Q: The target is a cadherin domain of human protocadherin gamma-B6: EPIRYSIPEELAKGSVVGNLAKDLGLSVLDVSARKLRVSAEKLHFSVDAESGDLLVKNRIDREQICKERRRCELQLEAVVENPLNIFHVIVVIEDVNDHAPQF

The starting binder is a nanobody, with both chains numbered sequentially: EVQLVESGGGLVQAGGSLRLSCAASGFTISTSVSYWYRQAPGKEREWVAAINYRGKINYADSVKGRFTISRDNSKNTVYLQMNSLKPEDTAVYYCNVLVMGLGGNNKFYWGQGTQVTVSS

Predicted structure:
């Protein structure tokens, strides 16, 4: 069952997507000891080694990544070792220009 | 129910200052990620500033050194202090908050916006 995060587009490098380690049931000590990392298409995301947060690595440009697609989802795999486990993570990138401010 | 209410906009002369507030209800701002966006007439909405639940702050290059984002957890409110305002800063400013869910099911919310007009 994949972990899902929703973030707005155009977030700067270093912006938090979510607390990945916590959501996987890992302690902050597990982050380094088990080498928690993500396989991210085009390296858009990284894991902060101290906190286990999933961070934006490069500014998110929804139009460049998802082009014409109505739903912009990036699929990632979170990987840990000792033992090896792979987790599915989905990051939904919301278009800030398509929505009225009154939701 | 989650609600975000912006306030503090208005008309100000170039070089002046304004402080925007985003009062939150229905969740705790200190455990969320808060953003400010703005939208000038005829332009796309653009990101301005962010403060995360660990206190890390980021700004768009166009506002660095002039704008300051901050948070008052006792009032459940996020602020944007805007100094040295320019006519180019004229826009509707929106509060946007990413509310963390259980097991990673976060959700973001938008306020209604507050108008900032900077006259020359």
């Amino acid at each position: 069952e994949p972990i899902r995060y929703s973030i707005p587009e155009e977030l700067a490098k270093g912006s938090v997507v979510g607390n990945l380690a916590k959501d996987l049931g890992l302690s902050v000590l597990d982050v380094s000891a088990r080498k928690l990392r993500v396989s991210a298409e085009k390296l858009h995301f990284s894991v902060d080694a101290e906190s286990g947060d999933l961070l934006v690595k490069n500014r998110i440009d929804r139009e460049q990544i998802c082009k014409e697609r109505r739903r912009c989802e990036l699929q990632l795999e979170a990987v840990v070792e000792n033992p090896l486990n792979i987790f599915h993570v989905i990051v939904v990138i919301e278009d800030v220009n398509d929505h009225a401010p009154q939701f | 129910e989650v609600q975000l209410v912006e306030s503090g906009g208005g008309l100000v002369q170039a070089g002046g200052s304004l402080r925007l507030s985003c009062a939150a209800s229905g969740f705790t701002i200190s455990t969320s990620v808060s953003y400010w966006y703005r939208q000038a007439p005829g332009k796309e909405r653009e990101w301005v500033a962010a403060i995360n639940y660990r206190g890390k702050i980021n700004y768009a290059d166009s506002v660095k050194g002039r704008f300051t984002i901050s948070r008052d957890n006792s009032k459940n409110t996020v602020y944007l202090q805007m100094n040295s305002l320019k006519p180019e800063d004229t826009a509707v400013y929106y509060c946007n908050v990413l509310v963390m869910g259980l097991g990673g099911n976060n959700k973001f919310y938008w306020g209604q916006g507050t108008q900032v007009t900077v006259s020359s």

A: All structures and outcomes here come from computation, and none from experiment.

Q: Binder Asn58, in CDR2, grazes target Lys13 and Gly14. In which direction does Asn58→Leu push predicted binding?

A: Sharply downward. No reliable pose emerges, which such faint contacts don't explain. The starting design remains the running best.

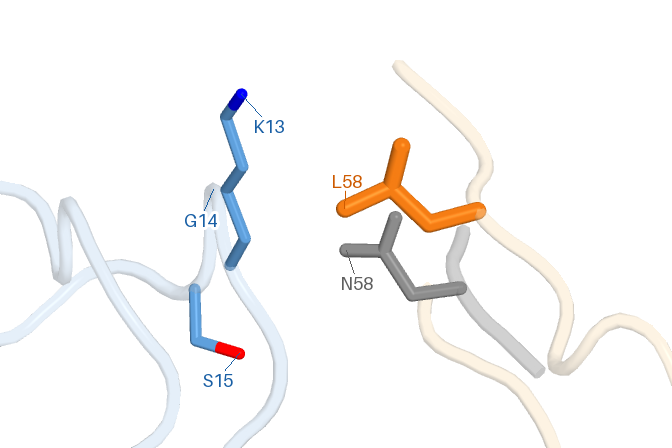
Asn58→Leu near target Lys13, Gly14 and Ser15, with the old side chain gray, the new one orange and target residues blue. The close-ups each come from a single predicted structure, whose polar contacts are dashed; a bond that most other predictions lack is treated as absent in the text.

Q: Leu98, in CDR3, brushes target Ser6, Val16 and Val17. After Leu98→Ser, is the binder predicted to attach better?

A: Yes, far better, and this becomes the running best. Ser98 makes no lasting contact, but binder Tyr53 and Asn105 gain hydrogen bonds to the backbone of target Asn19 and Arg4, respectively, while binder Arg45 and Asn106 lose some contacts. A smaller residue may let the loops settle differently.

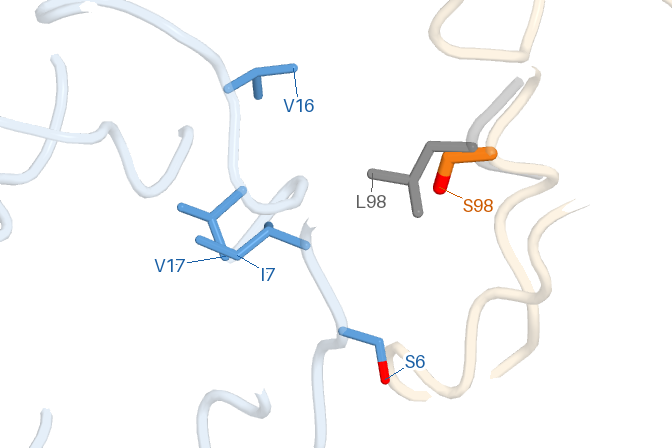
Leu98→Ser near target Ser6, Ile7, Val16 and Val17.

Q: With Ser98 in place, Asn58 skims target Lys13, Gly14 and Ser15. Is modelled binding enhanced by Asn58→Leu now?

A: No, greatly diminished. The pose is again uncertain, so Ser98 doesn't make room for this mutation.

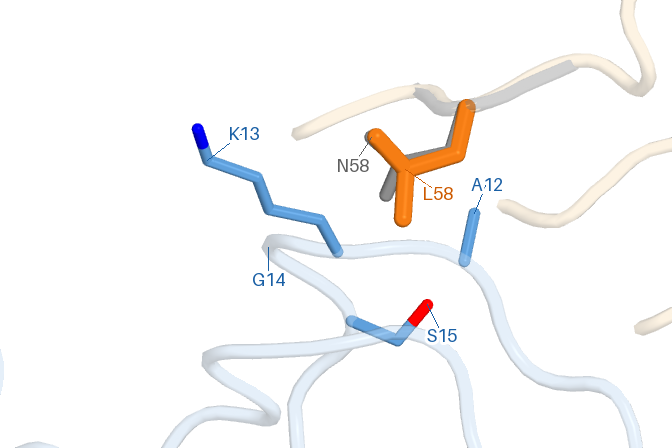
Asn58→Leu, overlaid on the earlier pose, near target Ala12 through Ser15.

Q: Arg54, in CDR2, rests against target Ser51 and Asp53, forming a salt bridge with the latter. Is Arg54→Lys likely to make the binder stickier?

A: No, likely much less sticky, with no dependable pose. Lysine keeps the charge, so arginine's reach and flat, multiply hydrogen-bonding tip probably matter too.

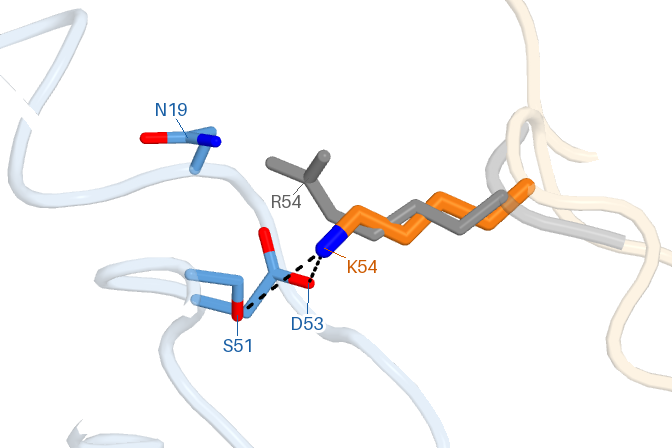
Arg54→Lys near target Asn19, Ser51 and Asp53.

Q: Phe108, in CDR3, lies against target Ser6, Ile7, Pro8 and Glu94, and Asn58 still skims Lys13 through Ser15. What's Asn58→Leu/Phe108→Met likely to do to binding?

A: Likely diminish it greatly. The model finds no convincing placement. Leu58 does that alone, so methionine's own effect is unknown.

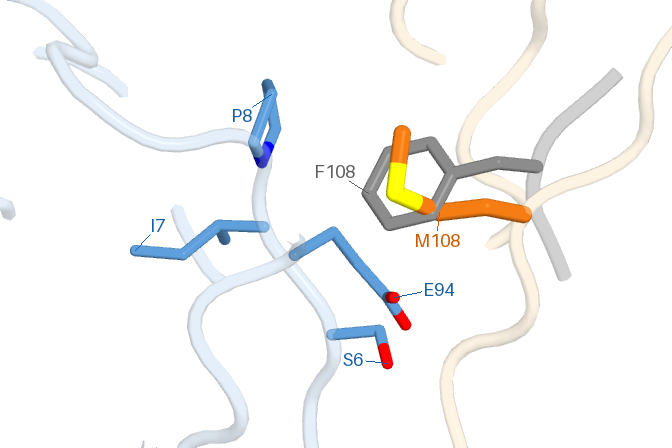
Phe108→Met near target Ser6, Ile7, Pro8 and Glu94.

Q: Back to Arg54 and its contacts with target Ser51 and Asp53. Is Arg54→Trp bad news for predicted binding?

A: Yes, very bad news, and the pose is unresolved. Tryptophan is large and flat but uncharged, so it cannot replace the salt bridge.

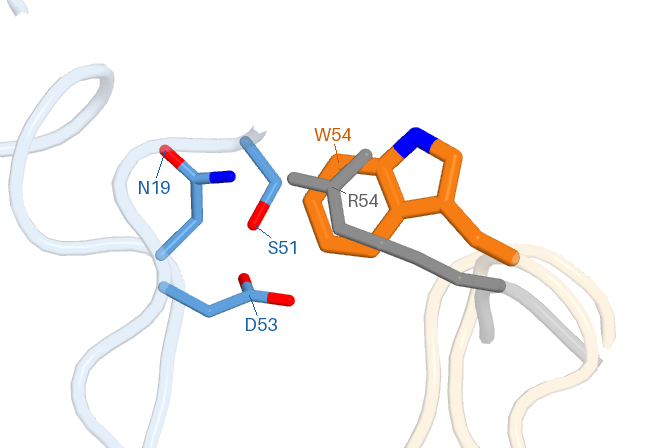
Arg54→Trp near target Asn19, Ser51 and Asp53.

Q: Tyr35, in CDR1, covers target Pro8 and Leu11, while Arg54 pairs with target Asp53. Which way does Tyr35→Arg/Arg54→Lys move computed binding?

A: Far downward, leaving no trustworthy pose. A charge may suit that nonpolar patch poorly, but Lys54 alone is enough to give this result.

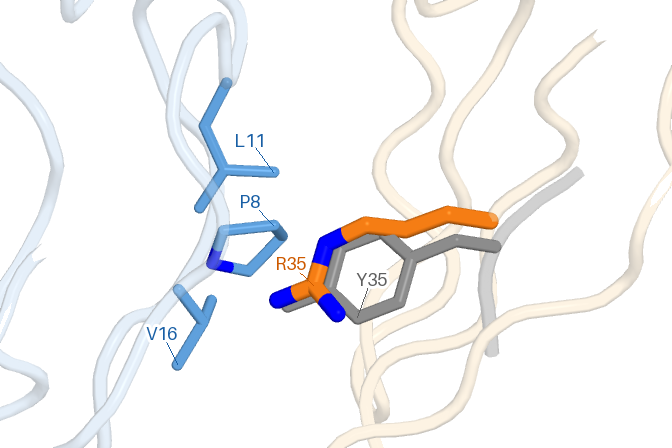
Tyr35→Arg near target Pro8, Leu11 and Val16.

Q: Does Arg54→Ser, at that same contact with target Ser51 and Asp53, give better predicted attachment?

A: No, much poorer. Ser54 has no stable contact, presumably being too short, and the salt bridge is gone. Elsewhere, binder Asn106 gains contact with target Tyr5, and binder Tyr94 leaves target Pro101.

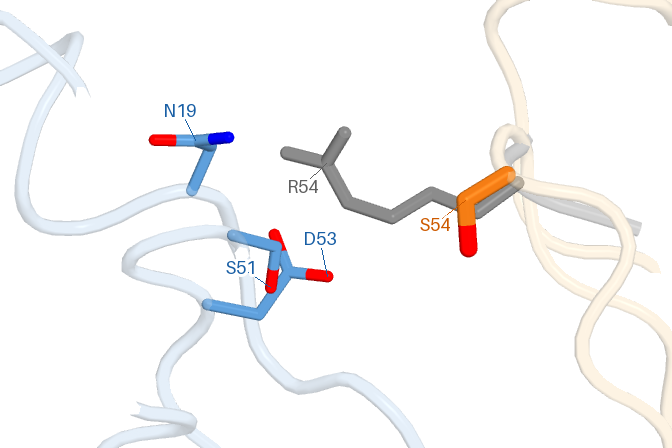
Arg54→Ser near target Asn19, Ser51 and Asp53.

Q: Asn52, in CDR2, sits against target Val16. Is modelled binding enhanced by Asn52→Tyr?

A: No, strongly diminished. Tyr52 touches and hydrogen-bonds to target Ser15 and Val16, and binder Lys56 bonds to the backbone of target Gly14. However, binder Val33 loses target Val16, and Arg54 loses its packing against target Asp53. The ring may win its contacts by displacing its neighbors.

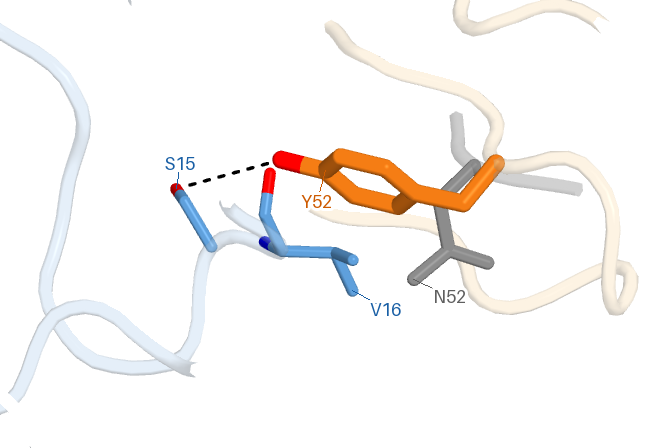
Asn52→Tyr near target Ser15 and Val16.

Q: Asn52 touches target Val16, and Asn58 skims Lys13 through Ser15. Is Asn52→Asp/Asn58→Leu likely to make the binder stickier?

A: Yes, likely stickier, and the pair joins Ser98 in the running best. Asp52 keeps the Val16 contact, while Leu58 settles on target Gly14 and Ser15. Binder Lys56 gains a hydrogen bond to the backbone of target Gly14, and binder Gly103 gains one to target Asp23. Leucine's effect evidently depends on context, and aspartate may position CDR2 to accommodate it. Without a variant carrying only Asp52, the credit can't be divided.

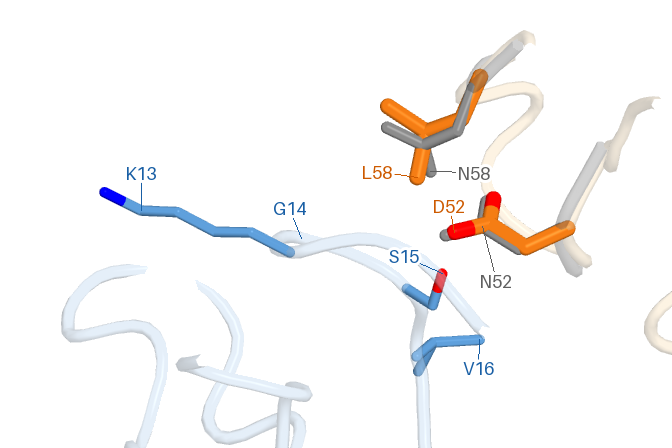
Asn52→Asp/Asn58→Leu near target Lys13, Gly14, Ser15 and Val16.

Q: Tyr35 covers target Pro8 and Leu11, and Phe108 meets Ser6, Ile7 and Glu94. What's Tyr35→Ser/Phe108→Glu likely to do to binding?

A: Likely weaken it severely, with no credible pose. Serine removes a ring from a nonpolar patch, and glutamate puts a negative charge near target Glu94. Either or both could be responsible.

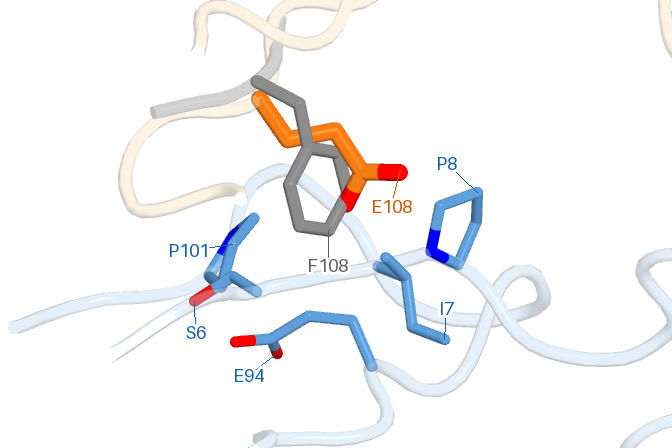
Phe108→Glu, overlaid on the earlier pose, near target Ser6, Ile7, Pro8, Glu94 and Pro101.

Q: Is Phe108→Leu, at that contact with target Ser6, Ile7 and Glu94, bad news for predicted binding?

A: No, it's good news, and Leu108 enters the running best. It keeps those contacts and adds target Pro8. A branched hydrophobic side chain may fit this surface more closely than a flat ring.

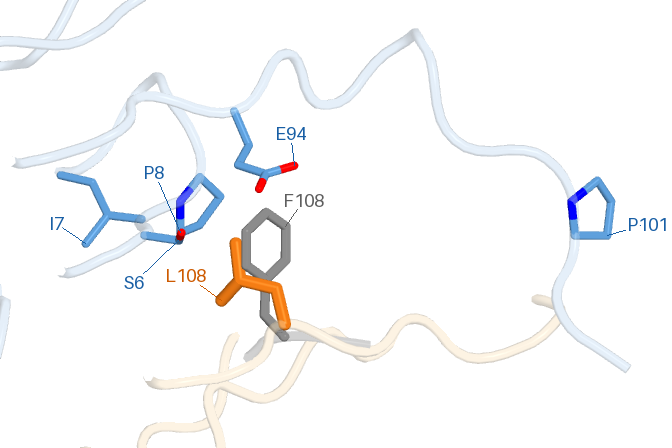
Phe108→Leu near target Ser6, Ile7, Pro8, Glu94 and Pro101.

Q: Binder Tyr53, in CDR2, packs against target Val16 and Asp53 and hydrogen-bonds to Asp53 and the Asn19 backbone. Arg54 holds its salt bridge. Where does Tyr53→Phe/Arg54→Leu push computed binding?

A: Steeply downward, and the binder has no clear placement. Both side chains lose the polar groups that can bond to target Asp53. Since other Arg54 replacements do badly alone, the hydroxyl's share is unclear.

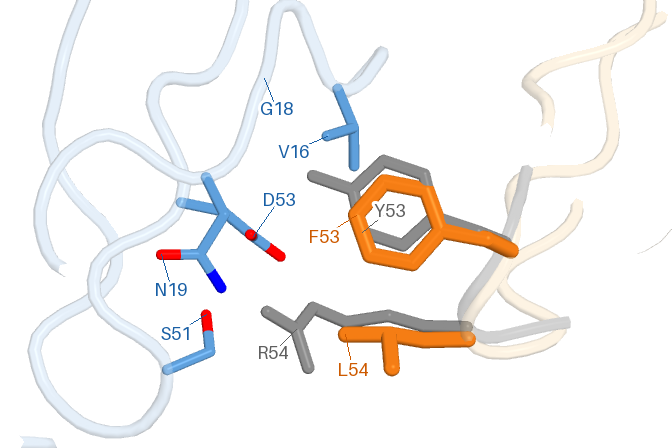
Tyr53→Phe/Arg54→Leu near target Val16, Gly18, Asn19, Ser51 and Asp53.

Q: Gly103, in CDR3, hydrogen-bonds through its backbone to target Asp23. After Gly103→Ala, is the binder expected to attach better?

A: No, about as before, so glycine stays. Ala103 only grazes target Ile3 and Asp23, which suggests the lost bond is dispensable.

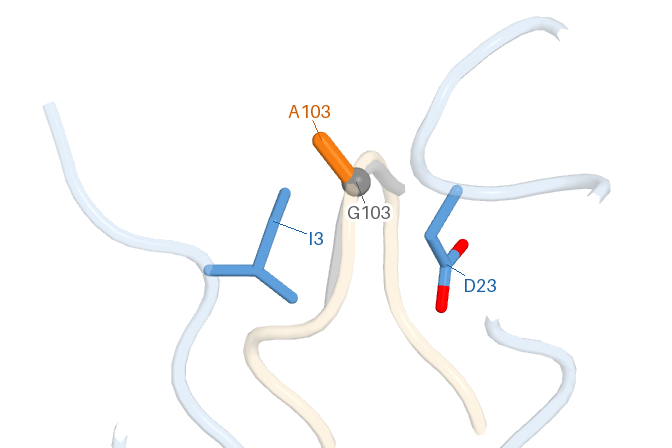
Gly103→Ala near target Ile3 and Asp23.

Q: Leu58 rests on target Gly14 and Ser15, and Leu108 on Ser6, Ile7, Pro8 and Glu94. Is modelled binding enhanced by Leu58→Ala/Leu108→Val?

A: No, heavily diminished, with no reliable pose. Both replacements are shorter and may fail to reach the target, though neither is tested separately.

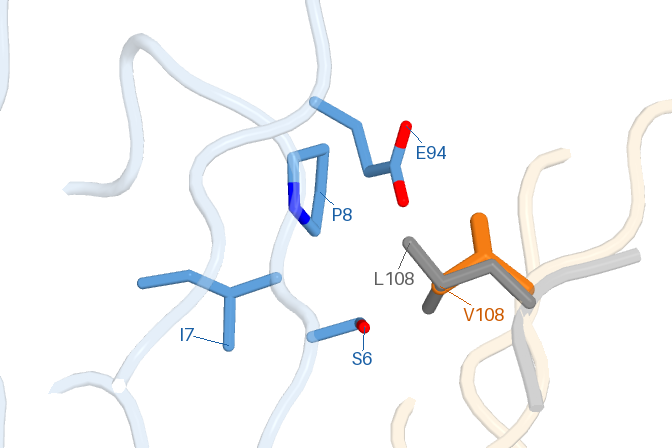
Leu108→Val near target Ser6, Ile7, Pro8 and Glu94.

Q: Asn106, in CDR3, touches target Ser6 and hydrogen-bonds to its backbone. Is Asn106→Lys likely to make the binder stickier?

A: No, likely far less sticky. Lys106 forms backbone bonds with target Arg4 and Ser6 and touches Tyr5, while binder Tyr53 gains packing against target Asn19. But binder Gly103 and Gly104 both lose their bonds to target Asp23, and Val33 loses target Val16. The loop seems to shift at the expense of other contacts.

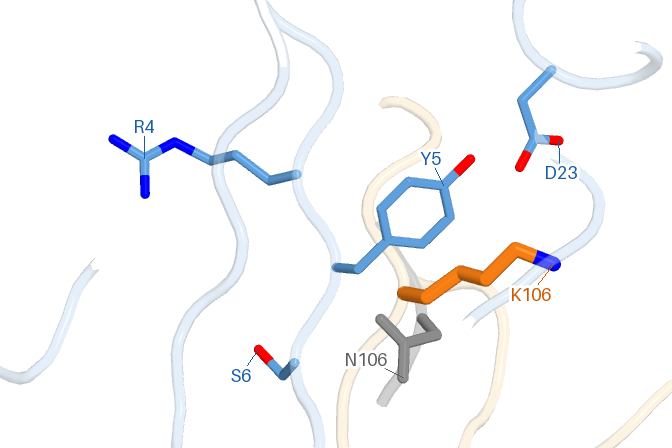
Asn106→Lys near target Arg4, Tyr5, Ser6 and Asp23.

Q: Tyr109, in CDR3, has no lasting contact with the target. What's Tyr109→Leu likely to do to binding?

A: Likely almost nothing, and tyrosine stays. Leu109 makes no regular contact either, so this side chain probably lies outside the interface.

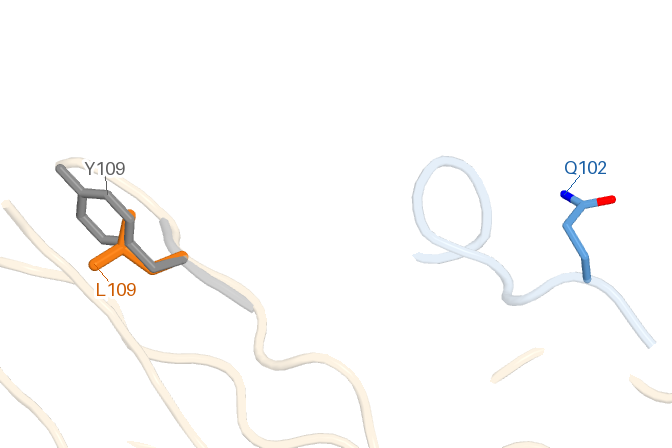
Tyr109→Leu with target Gln102.

Q: Which design comes out best overall?

A: The one carrying Asn52→Asp/Asn58→Leu/Leu98→Ser/Phe108→Leu. It is predicted to bind far better than the start, with a confidently modelled interface.

Its sequence is: EVQLVESGGGLVQAGGSLRLSCAASGFTISTSVSYWYRQAPGKEREWVAAIDYRGKILYADSVKGRFTISRDNSKNTVYLQMNSLKPEDTAVYYCNVSVMGLGGNNKLYWGQGTQVTVSS

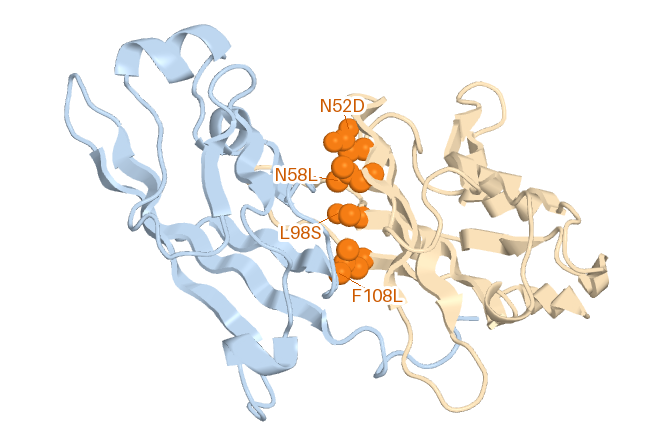
The final complex, with the target pale blue, the binder pale orange and side chains differing from the start as orange spheres.

Q: What does this target want from a binder?

A: In CDR2, the predictions favor arginine at 54, paired with target Asp53 and supported by binder Tyr53. They also favor compact aspartate at 52, against target Val16, together with leucine at 58, over target Gly14 and Ser15.

In CDR3, they favor small serine at 98, asparagine at 106 bonding to the backbone of target Ser6, and hydrophobic leucine at 108 across target Ser6 through Pro8 and Glu94. Positions 103 and 109 tolerate the one substitution tried at each.

Binder Tyr35, Tyr37, Trp47 and Trp110 provide aromatic cover for the surface around target Pro8, Leu11 and Val96, though none is tested alone.

The predictions argue against replacing Arg54, even with lysine, and against a bulky ring at 52, lysine at 106, Leu58 with Asn52 still in place, or shortening 58 and 108 together. Extra contacts at one position can come with weaker predicted binding when others are lost.